The starting design is a nanobody of 114 residues, modelled against a HIT family hydrolase from Paenibacillus. Every structure and outcome here is computed, so the effects on binding, however believable, remain unmeasured.

Target: MTQDFYCDEVLSGNTKVNIVMETDKVLAYHHTRPYYKHHIVVIPKIHIQSFISQEEDNNDELLLEIMRVIKKVAADRVLQTGSSKIVTNLGTYQDSKHQHWHVVSGERIQ

Starting nanobody: QVQLVESGGGLVQAEGSLRLSCLVSGDIHRGSMMGWYRQAPGKQREFVARIFGSDNKKYADSVRGRFTISKDNSKKTLYLQMGSLQPEDTAVYYCRLLYRGEYWGQGTQVTVSS

Predicted complex (target, then binder):
């Protein structure tokens, strides 16, 4: 079984999430266990291992669609709170083998 | 590899109903998104409905309230129940599955006569 929280819980419907934005191949939703006051996760609906992985479907069209969603979400956040940070973790920093982006703002929560 | 085969299309009069089926042969992961798209002659393919999980459904505005997407995992089949059909619904309807790739069926023709 693939170590893919996003497919196994979010895209399967096992964990209900509060959707912020959805496009043909991209889903953005409020993180279920946030570690910033404002924390949105952006994922492709296709299983793509990371930002840098070599799948044929990890192509420029998908990247552009992801970036458009991130841009919209981050712009709204900056409008509301003045700042935002955009992060995708790679290699040993990445905890689940499904490409995901964090759009965060505000105080870090432990 | 996943193969998708649509069935259930045909000729129907306006205000009629049809139920489309899409049989999936091959492995389906529970995190797959499945959906229906359609293409009328001379138009681009357009979104109709999608489902992920058992009950997370989304519809195009033009079909909301008239069409219902569902699936039966034990039969590996995706459904589209189409009611109150209008001539504007005439198109080839395609089944789609999105997981570790993007898979399409070959389509089934729906023709709605007035």
């Amino acid at each position: 079984m693939t170590q893919d929280f996003y497919c196994d819980e979010v895209l399967s419907g096992n964990t209900k999430v509060n959707i912020v934005m959805e496009t043909d191949k991209v889903l953005a939703y409020h993180h279920t266990r946030p570690y910033y006051k404002h924390h949105i996760v952006v994922i492709p609906k296709i299983h793509i291992q990371s930002f840098i992985s070599q799948e044929e479907d990890n192509n420029d069209e998908l990247l552009l669609e992801i970036m458009r969603v991130i841009k919209k979400v981050a712009a709204d956040r900056v409008l509301q709170t003045g700042s935002s940070k955009i992060v995708t973790n790679l290699g040993t920093y990445q905890d689940s083998k499904h490409q995901h982006w964090h759009v965060v703002s505000g105080e870090r929560i432990q | 590899q996943v193969q998708l085969v649509e069935s259930g299309g045909g000729l129907v009069q306006a205000e009629g109903s049809l139920r489309l089926s899409c049989l999936v042969s091959g492995d389906i992961h529970r995190g797959s998104m499945m959906g229906w798209y359609r293409q009328a002659p001379g138009k681009q393919r357009e979104f109709v409905a999608r489902i992920f999980g058992s009950d997370n459904k989304k519809y195009a505005d033009s079909v909301r309230g008239r069409f219902t997407i569902s699936k039966d995992n034990s039969k590996k089949t995706l459904y589209l129940q189409m009611g109150s059909l209008q001539p504007e619904d005439t198109a080839v309807y395609y089944c789609r599955l999105l997981y570790r790739g993007e898979y399409w069926g070959q389509g089934t023709q729906v023709t709605v006569s007035s």

Numbering runs sequentially along each chain, not by an antibody scheme. The nanobody's CDR1 lies against a short target helix, with His29 and Arg30 engaging Asp8. In CDR2, Phe52 rests on target Leu11 and Arg50 pairs with Glu22. In CDR3, Arg96 pairs with target Asp24, Leu98 leans on Lys45, and Tyr99 and Arg100 meet His47. Mutations are always in the nanobody, and each mutant is built on and compared with the best design so far, the incumbent.

Problem: What happens on changing phenylalanine 52 to valine, asparagine 56 to glycine, tyrosine 99 to arginine and glycine 101 to leucine?

Solution: The predicted loss is large, with no reliable binding pose. Shrinking Phe52 may weaken its contact with target Leu11, and replacing Tyr99 removes a ring from Cys7. The other two positions hardly touched the target.

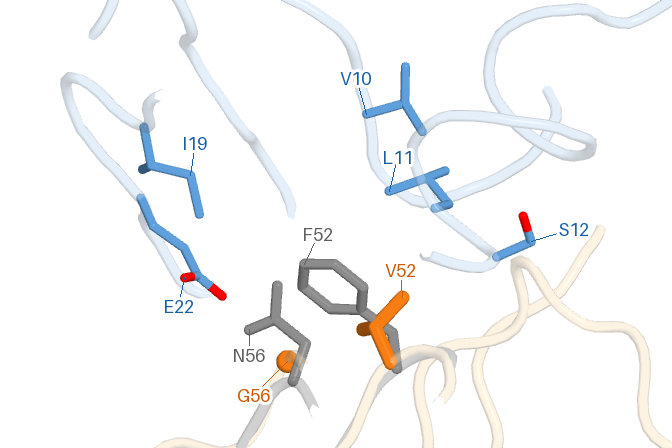
Phenylalanine 52 to valine and asparagine 56 to glycine, overlaid on the earlier pose near target Leu11 and Ile19, with old side chains gray, new ones orange and target residues blue. In every panel, a dashed line is a polar contact in that particular model; the description keeps to bonds found in a majority of the models.

Problem: How about phenylalanine 52 to methionine with serine 54 to isoleucine?

Solution: This mutant outperforms in silico and becomes the incumbent. Met52 keeps the contact with target Leu11 and also reaches Leu27, while Ile54 finds no lasting partner. A flexible nonpolar chain plausibly suits these leucines, though neither mutation is tested alone.

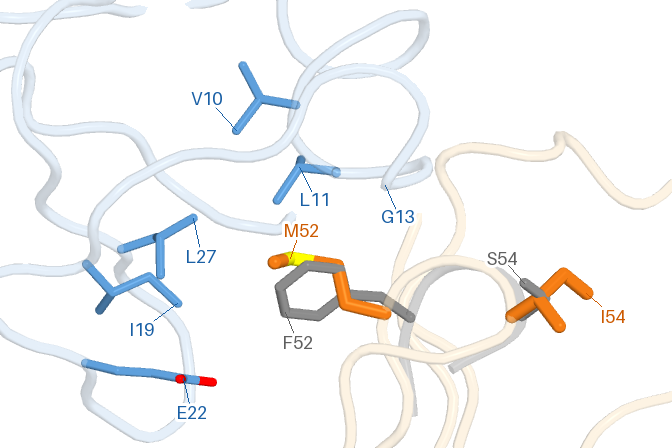
Phenylalanine 52 to methionine and serine 54 to isoleucine, with target Leu11, Gly13 and Leu27.

Problem: What follows from histidine 29 to asparagine, arginine 50 to asparagine, tyrosine 99 to aspartate and glycine 101 to leucine?

Solution: The set is predicted to be severely damaging, and the pose becomes uncertain. The rings of His29 and Tyr99 no longer cover target Cys7, and neutral Asn50 cannot form the salt bridge to Glu22. Asp99 may also be repelled by the target's Asp8.

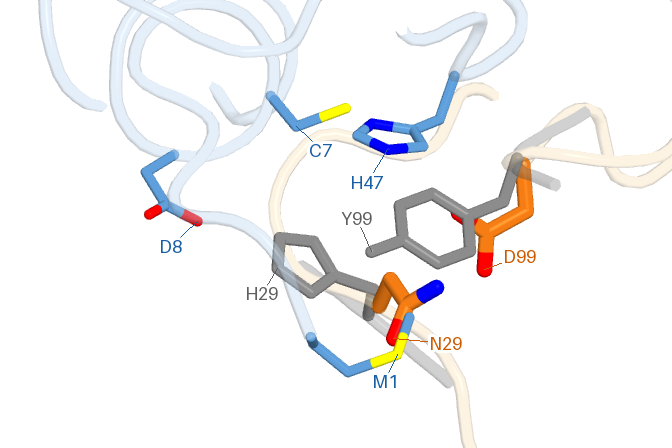
Tyrosine 99 to aspartate and histidine 29 to asparagine, overlaid on the earlier pose near target Cys7, Asp8 and His47.

Problem: What if arginine 30 goes to glycine and leucine 98 to alanine?

Solution: The mutant comes out far behind in the prediction. Gly30 gives up the contact with target Ser12, and Ala98 only grazes Lys45 and Ile46, where leucine sat snugly. New hydrogen bonds from Arg96 and Arg100 to the target backbone apparently cannot compensate.

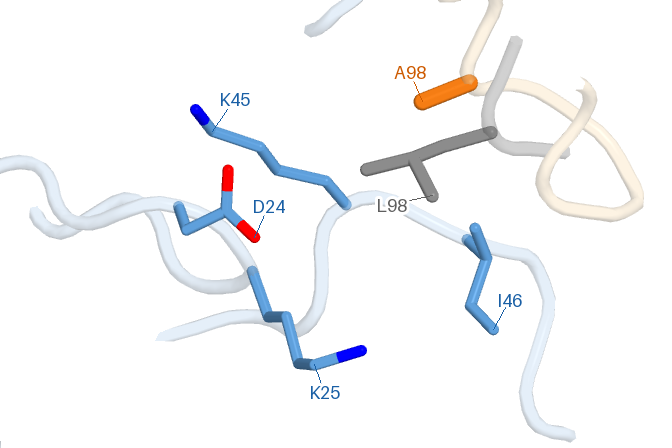
Leucine 98 to alanine, with target Lys45 and Ile46.

Problem: How does glycine 31 to isoleucine fare alongside methionine 52 to arginine?

Solution: It underperforms in silico. Ile31 merely brushes target Ser12. Arg52 hydrogen-bonds to the backbone of Val10 and lies along Leu11, Ser12 and Gly13, but gives up Leu27. Elsewhere, contacts are both gained and lost. A charge beside the target's leucines may be costly, but the contacts do not settle it.

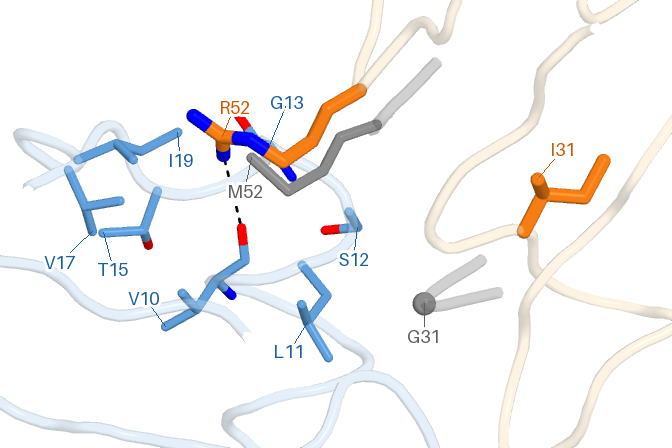
Methionine 52 to arginine and glycine 31 to isoleucine, with target Val10, Leu11, Ser12 and Gly13.

Problem: What comes of arginine 30 to proline and glycine 53 to asparagine?

Solution: The result is a predicted loss. Pro30 only skims target Ser12, which arginine pressed against. Asn53 touches Gly13, but the backbone hydrogen bond from Gly53 to Ser12 disappears. Glycine may allow a close approach that a side chain disturbs.

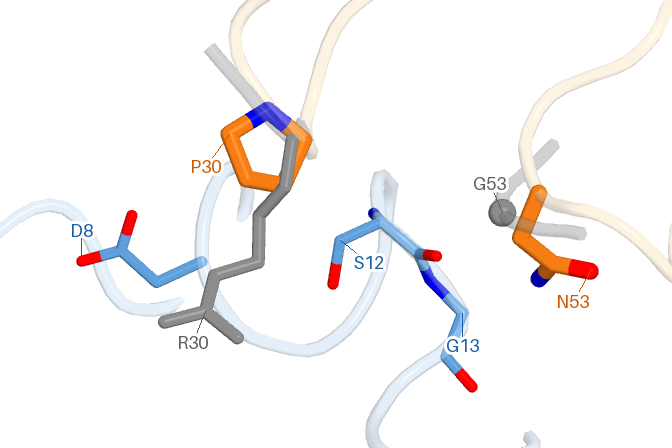
Glycine 53 to asparagine and arginine 30 to proline, with target Asp8, Ser12 and Gly13.

Problem: What is the effect of glycine 31 to tryptophan plus arginine 96 to serine?

Solution: The mutant falls far behind in the prediction, without a dependable pose. Ser96 cannot keep the salt bridge to target Asp24, and tryptophan may crowd the helix around Cys7, Leu11 and Ser12, which glycine scarcely touched.

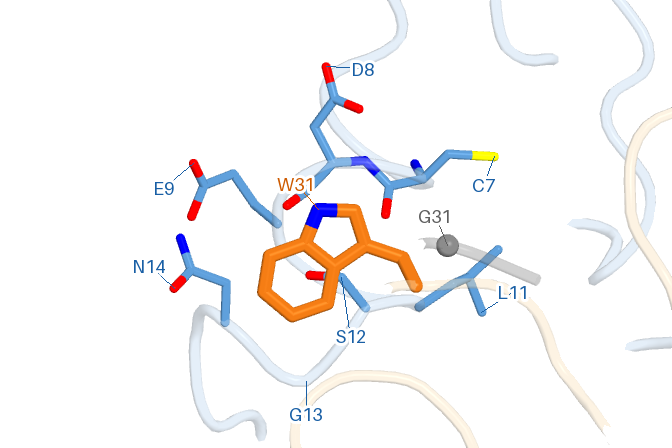
Glycine 31 to tryptophan, overlaid on the earlier pose near target Cys7, Leu11 and Ser12.

Problem: And arginine 30 to asparagine with arginine 50 to lysine?

Solution: A large predicted loss follows, and the model cannot place the nanobody with confidence. Asn30 has less reach toward target Ser12. Lys50 stays positive, but may not reproduce the way arginine's broad tip pairs with Glu22. Either could be responsible.

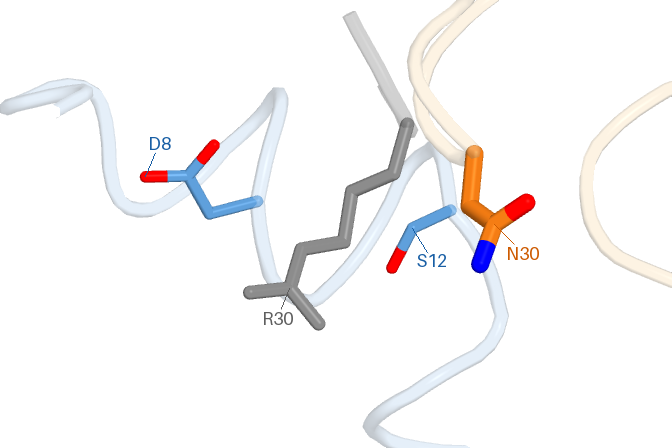
Arginine 30 to asparagine, with target Asp8 and Ser12.

Problem: Where do isoleucine 54 to asparagine and arginine 100 to tyrosine lead?

Solution: The pair is predicted to be advantageous and is carried forward. Unlike isoleucine, Asn54 settles against target Gly13 and hydrogen-bonds to the backbone there and at Ser12. Arg100 engaged only His47, whereas Tyr100 spreads across Asp4, Cys7, Asp8 and His47, hydrogen-bonding to Asp8 and the backbones of Asp4 and His47. Both seem suited to surfaces with exposed polar groups. Meanwhile, Met52 trades target Leu27 for Ser12.

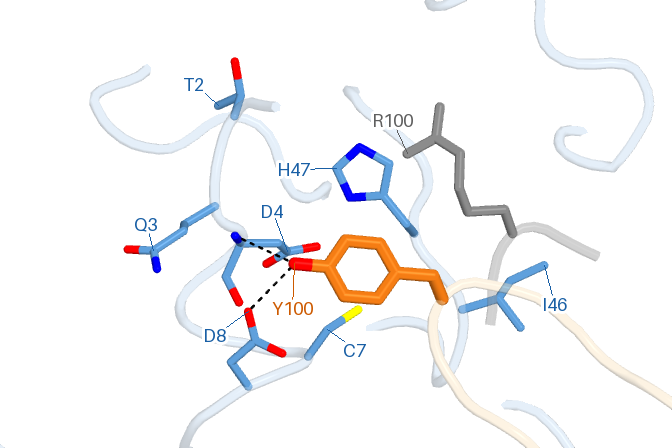
Arginine 100 to tyrosine, with target Asp4, Cys7, Asp8 and His47.

Problem: What do glycine 31 to aspartate and glycine 53 to alanine do?

Solution: They are predicted to be heavily damaging, leaving no trustworthy pose. Asp31 would bring negative charge near the target's acidic helix, and even alanine's methyl group might disrupt the backbone bond between position 53 and target Ser12.

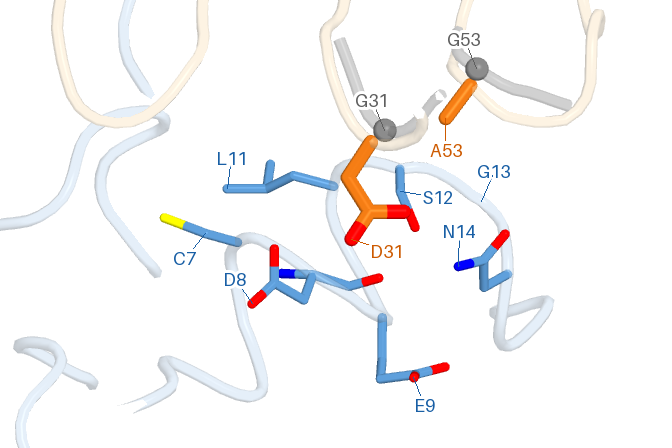
Glycine 31 to aspartate and glycine 53 to alanine, overlaid on the earlier pose near target Asp8, Glu9 and Ser12.

Problem: What about methionine 34 to leucine with methionine 52 to phenylalanine?

Solution: The mutant underperforms badly in silico and has no settled pose. Met34 had no lasting target contact, so any effect is probably through the nanobody's fold. A rigid ring may fit target Leu11 and Ser12 less well than Met52, yet the starting design accommodated it, so the cause is unclear.

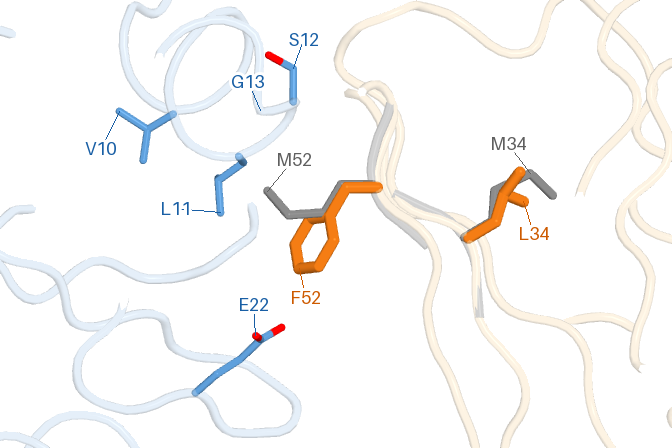
Methionine 52 to phenylalanine and methionine 34 to leucine, overlaid on the earlier pose near target Leu11 and Ser12.

Problem: How does the design respond to tyrosine 99 to asparagine and tyrosine 100 to leucine?

Solution: The predicted loss is steep, and the pose is no longer credible. Both tyrosines hydrogen-bonded to target Asp8. Asparagine may be too short to do so, while leucine has neither a hydroxyl nor a flat ring to lay between Asp4 and His47.

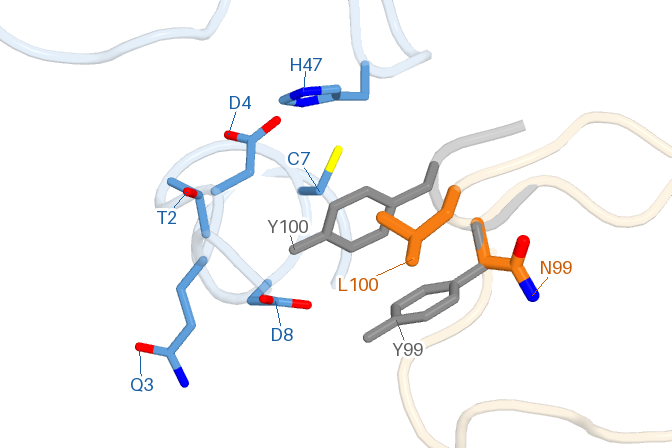
Tyrosine 100 to leucine and tyrosine 99 to asparagine, overlaid on the earlier pose near target Asp4, Asp8 and His47.

Problem: What results from arginine 50 to lysine, glycine 53 to alanine, leucine 98 to threonine and tyrosine 100 to phenylalanine?

Solution: This combination comes out well behind in the prediction, with no convincing placement. Phe100 lacks the hydroxyl for bonding to target Asp4 and Asp8, and Thr98 offers Lys45 less nonpolar surface. The other mutations put the bonds to Glu22 and Ser12 at risk, so blame cannot be assigned.

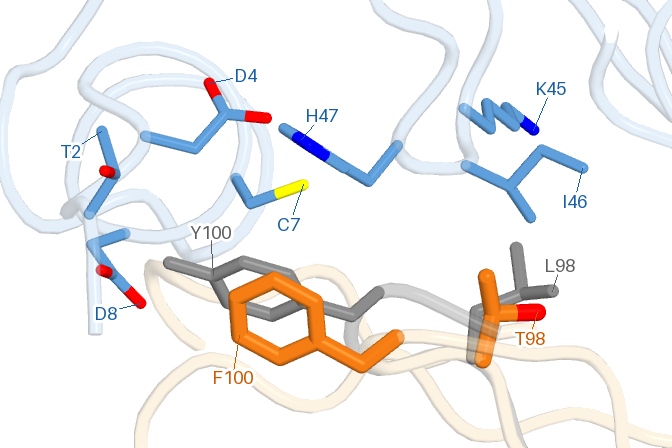
Tyrosine 100 to phenylalanine and leucine 98 to threonine, overlaid on the earlier pose near target Asp4, Asp8 and Lys45.

Problem: What happens with arginine 50 to methionine and tyrosine 99 to arginine?

Solution: The prediction is a large loss, with no secure pose. Uncharged Met50 forfeits the salt bridge to target Glu22. Arg99 could in principle pair with Asp8, but may not fit where tyrosine made its hydrogen bond.

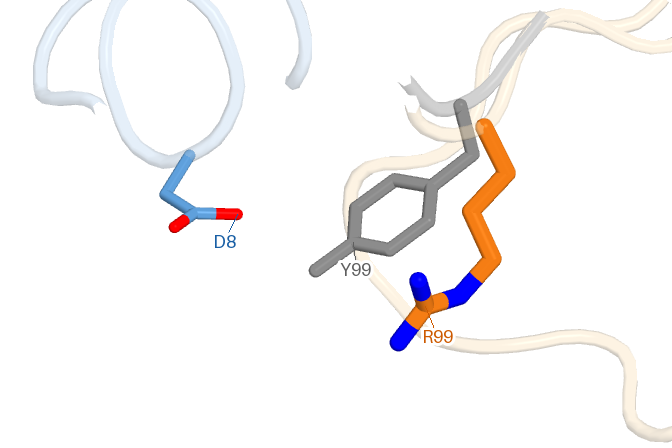
Tyrosine 99 to arginine, overlaid on the earlier pose near target Asp8.

Problem: How do glycine 31 to leucine, arginine 96 to lysine, leucine 98 to lysine and tyrosine 99 to arginine fare together?

Solution: They underperform by a wide margin in silico, and the binding mode is left unresolved. Lys98 would put a positive charge against target Lys45, probably causing repulsion. The bonds from Arg96 to target Asp24 and from Tyr99 to Asp8 also lose their original side chains.

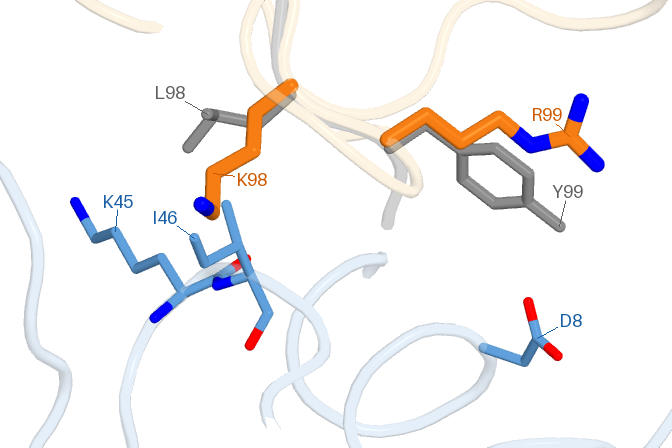
Leucine 98 to lysine and tyrosine 99 to arginine, overlaid on the earlier pose near target Asp8 and Lys45.

Problem: What comes of glycine 31 to isoleucine, lysine 58 to arginine, leucine 98 to valine and glycine 101 to arginine?

Solution: The mutant comes out ahead in the prediction and becomes the incumbent. Lys58 bonded to the backbone of target Glu22, whereas Arg58 lies against that residue and forms a salt bridge, despite nearby Lys45. Val98 preserves the contact with Lys45, and Ile31 and Arg101 contribute little directly. The nanobody's Arg30 gains a bond to the backbone of target Asp8, and Ser32 meets Ser12. The new salt bridge is a plausible contributor, but is not isolated.

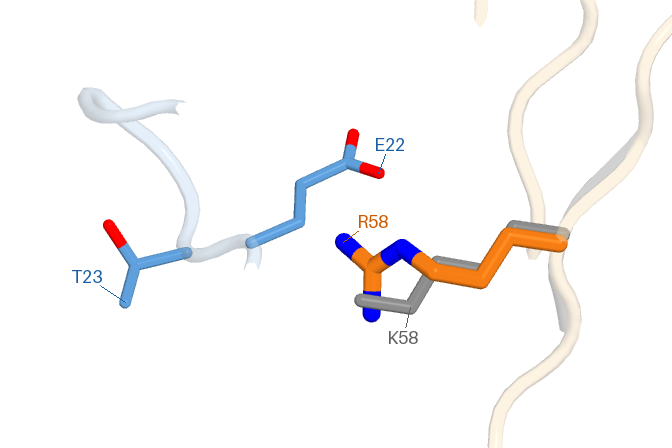
Lysine 58 to arginine, with target Glu22 and Thr23.

This last mutant is the best overall, far ahead of the start in the prediction and with a confidently modelled interface. It carries Ile31, Met52, Asn54, Arg58, Val98, Tyr100 and Arg101.

Final nanobody: QVQLVESGGGLVQAEGSLRLSCLVSGDIHRISMMGWYRQAPGKQREFVARIMGNDNKRYADSVRGRFTISKDNSKKTLYLQMGSLQPEDTAVYYCRLVYYREYWGQGTQVTVSS

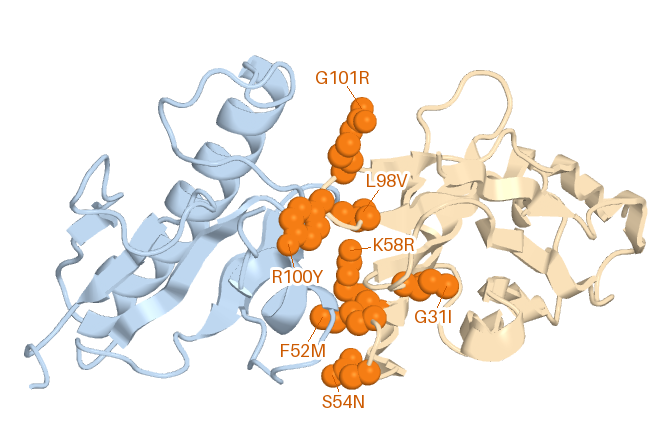
The final complex, with the target pale blue, the nanobody pale orange and side chains that differ from the start as orange spheres.

Because mutations come in groups, the lessons for single positions are inferences. The predictions favor arginines facing the target's acids: Arg30 at Asp8, Arg50 and Arg58 at Glu22, and Arg96 at Asp24. They favor tyrosines at 99 and 100, with hydroxyls for target Asp8 and the ring of Tyr100 spanning Asp4 to His47. Around target Leu11, Ser12 and Gly13, they prefer flexible Met52, glycine at 53 and polar Asn54, while leucine or valine at 98 suits the nonpolar stem of Lys45. They argue against replacing those arginines, even with lysine at 50 or 96, removing either tyrosine, adding a side chain at 53, or putting negative charge near Asp8 or positive charge directly against Lys45.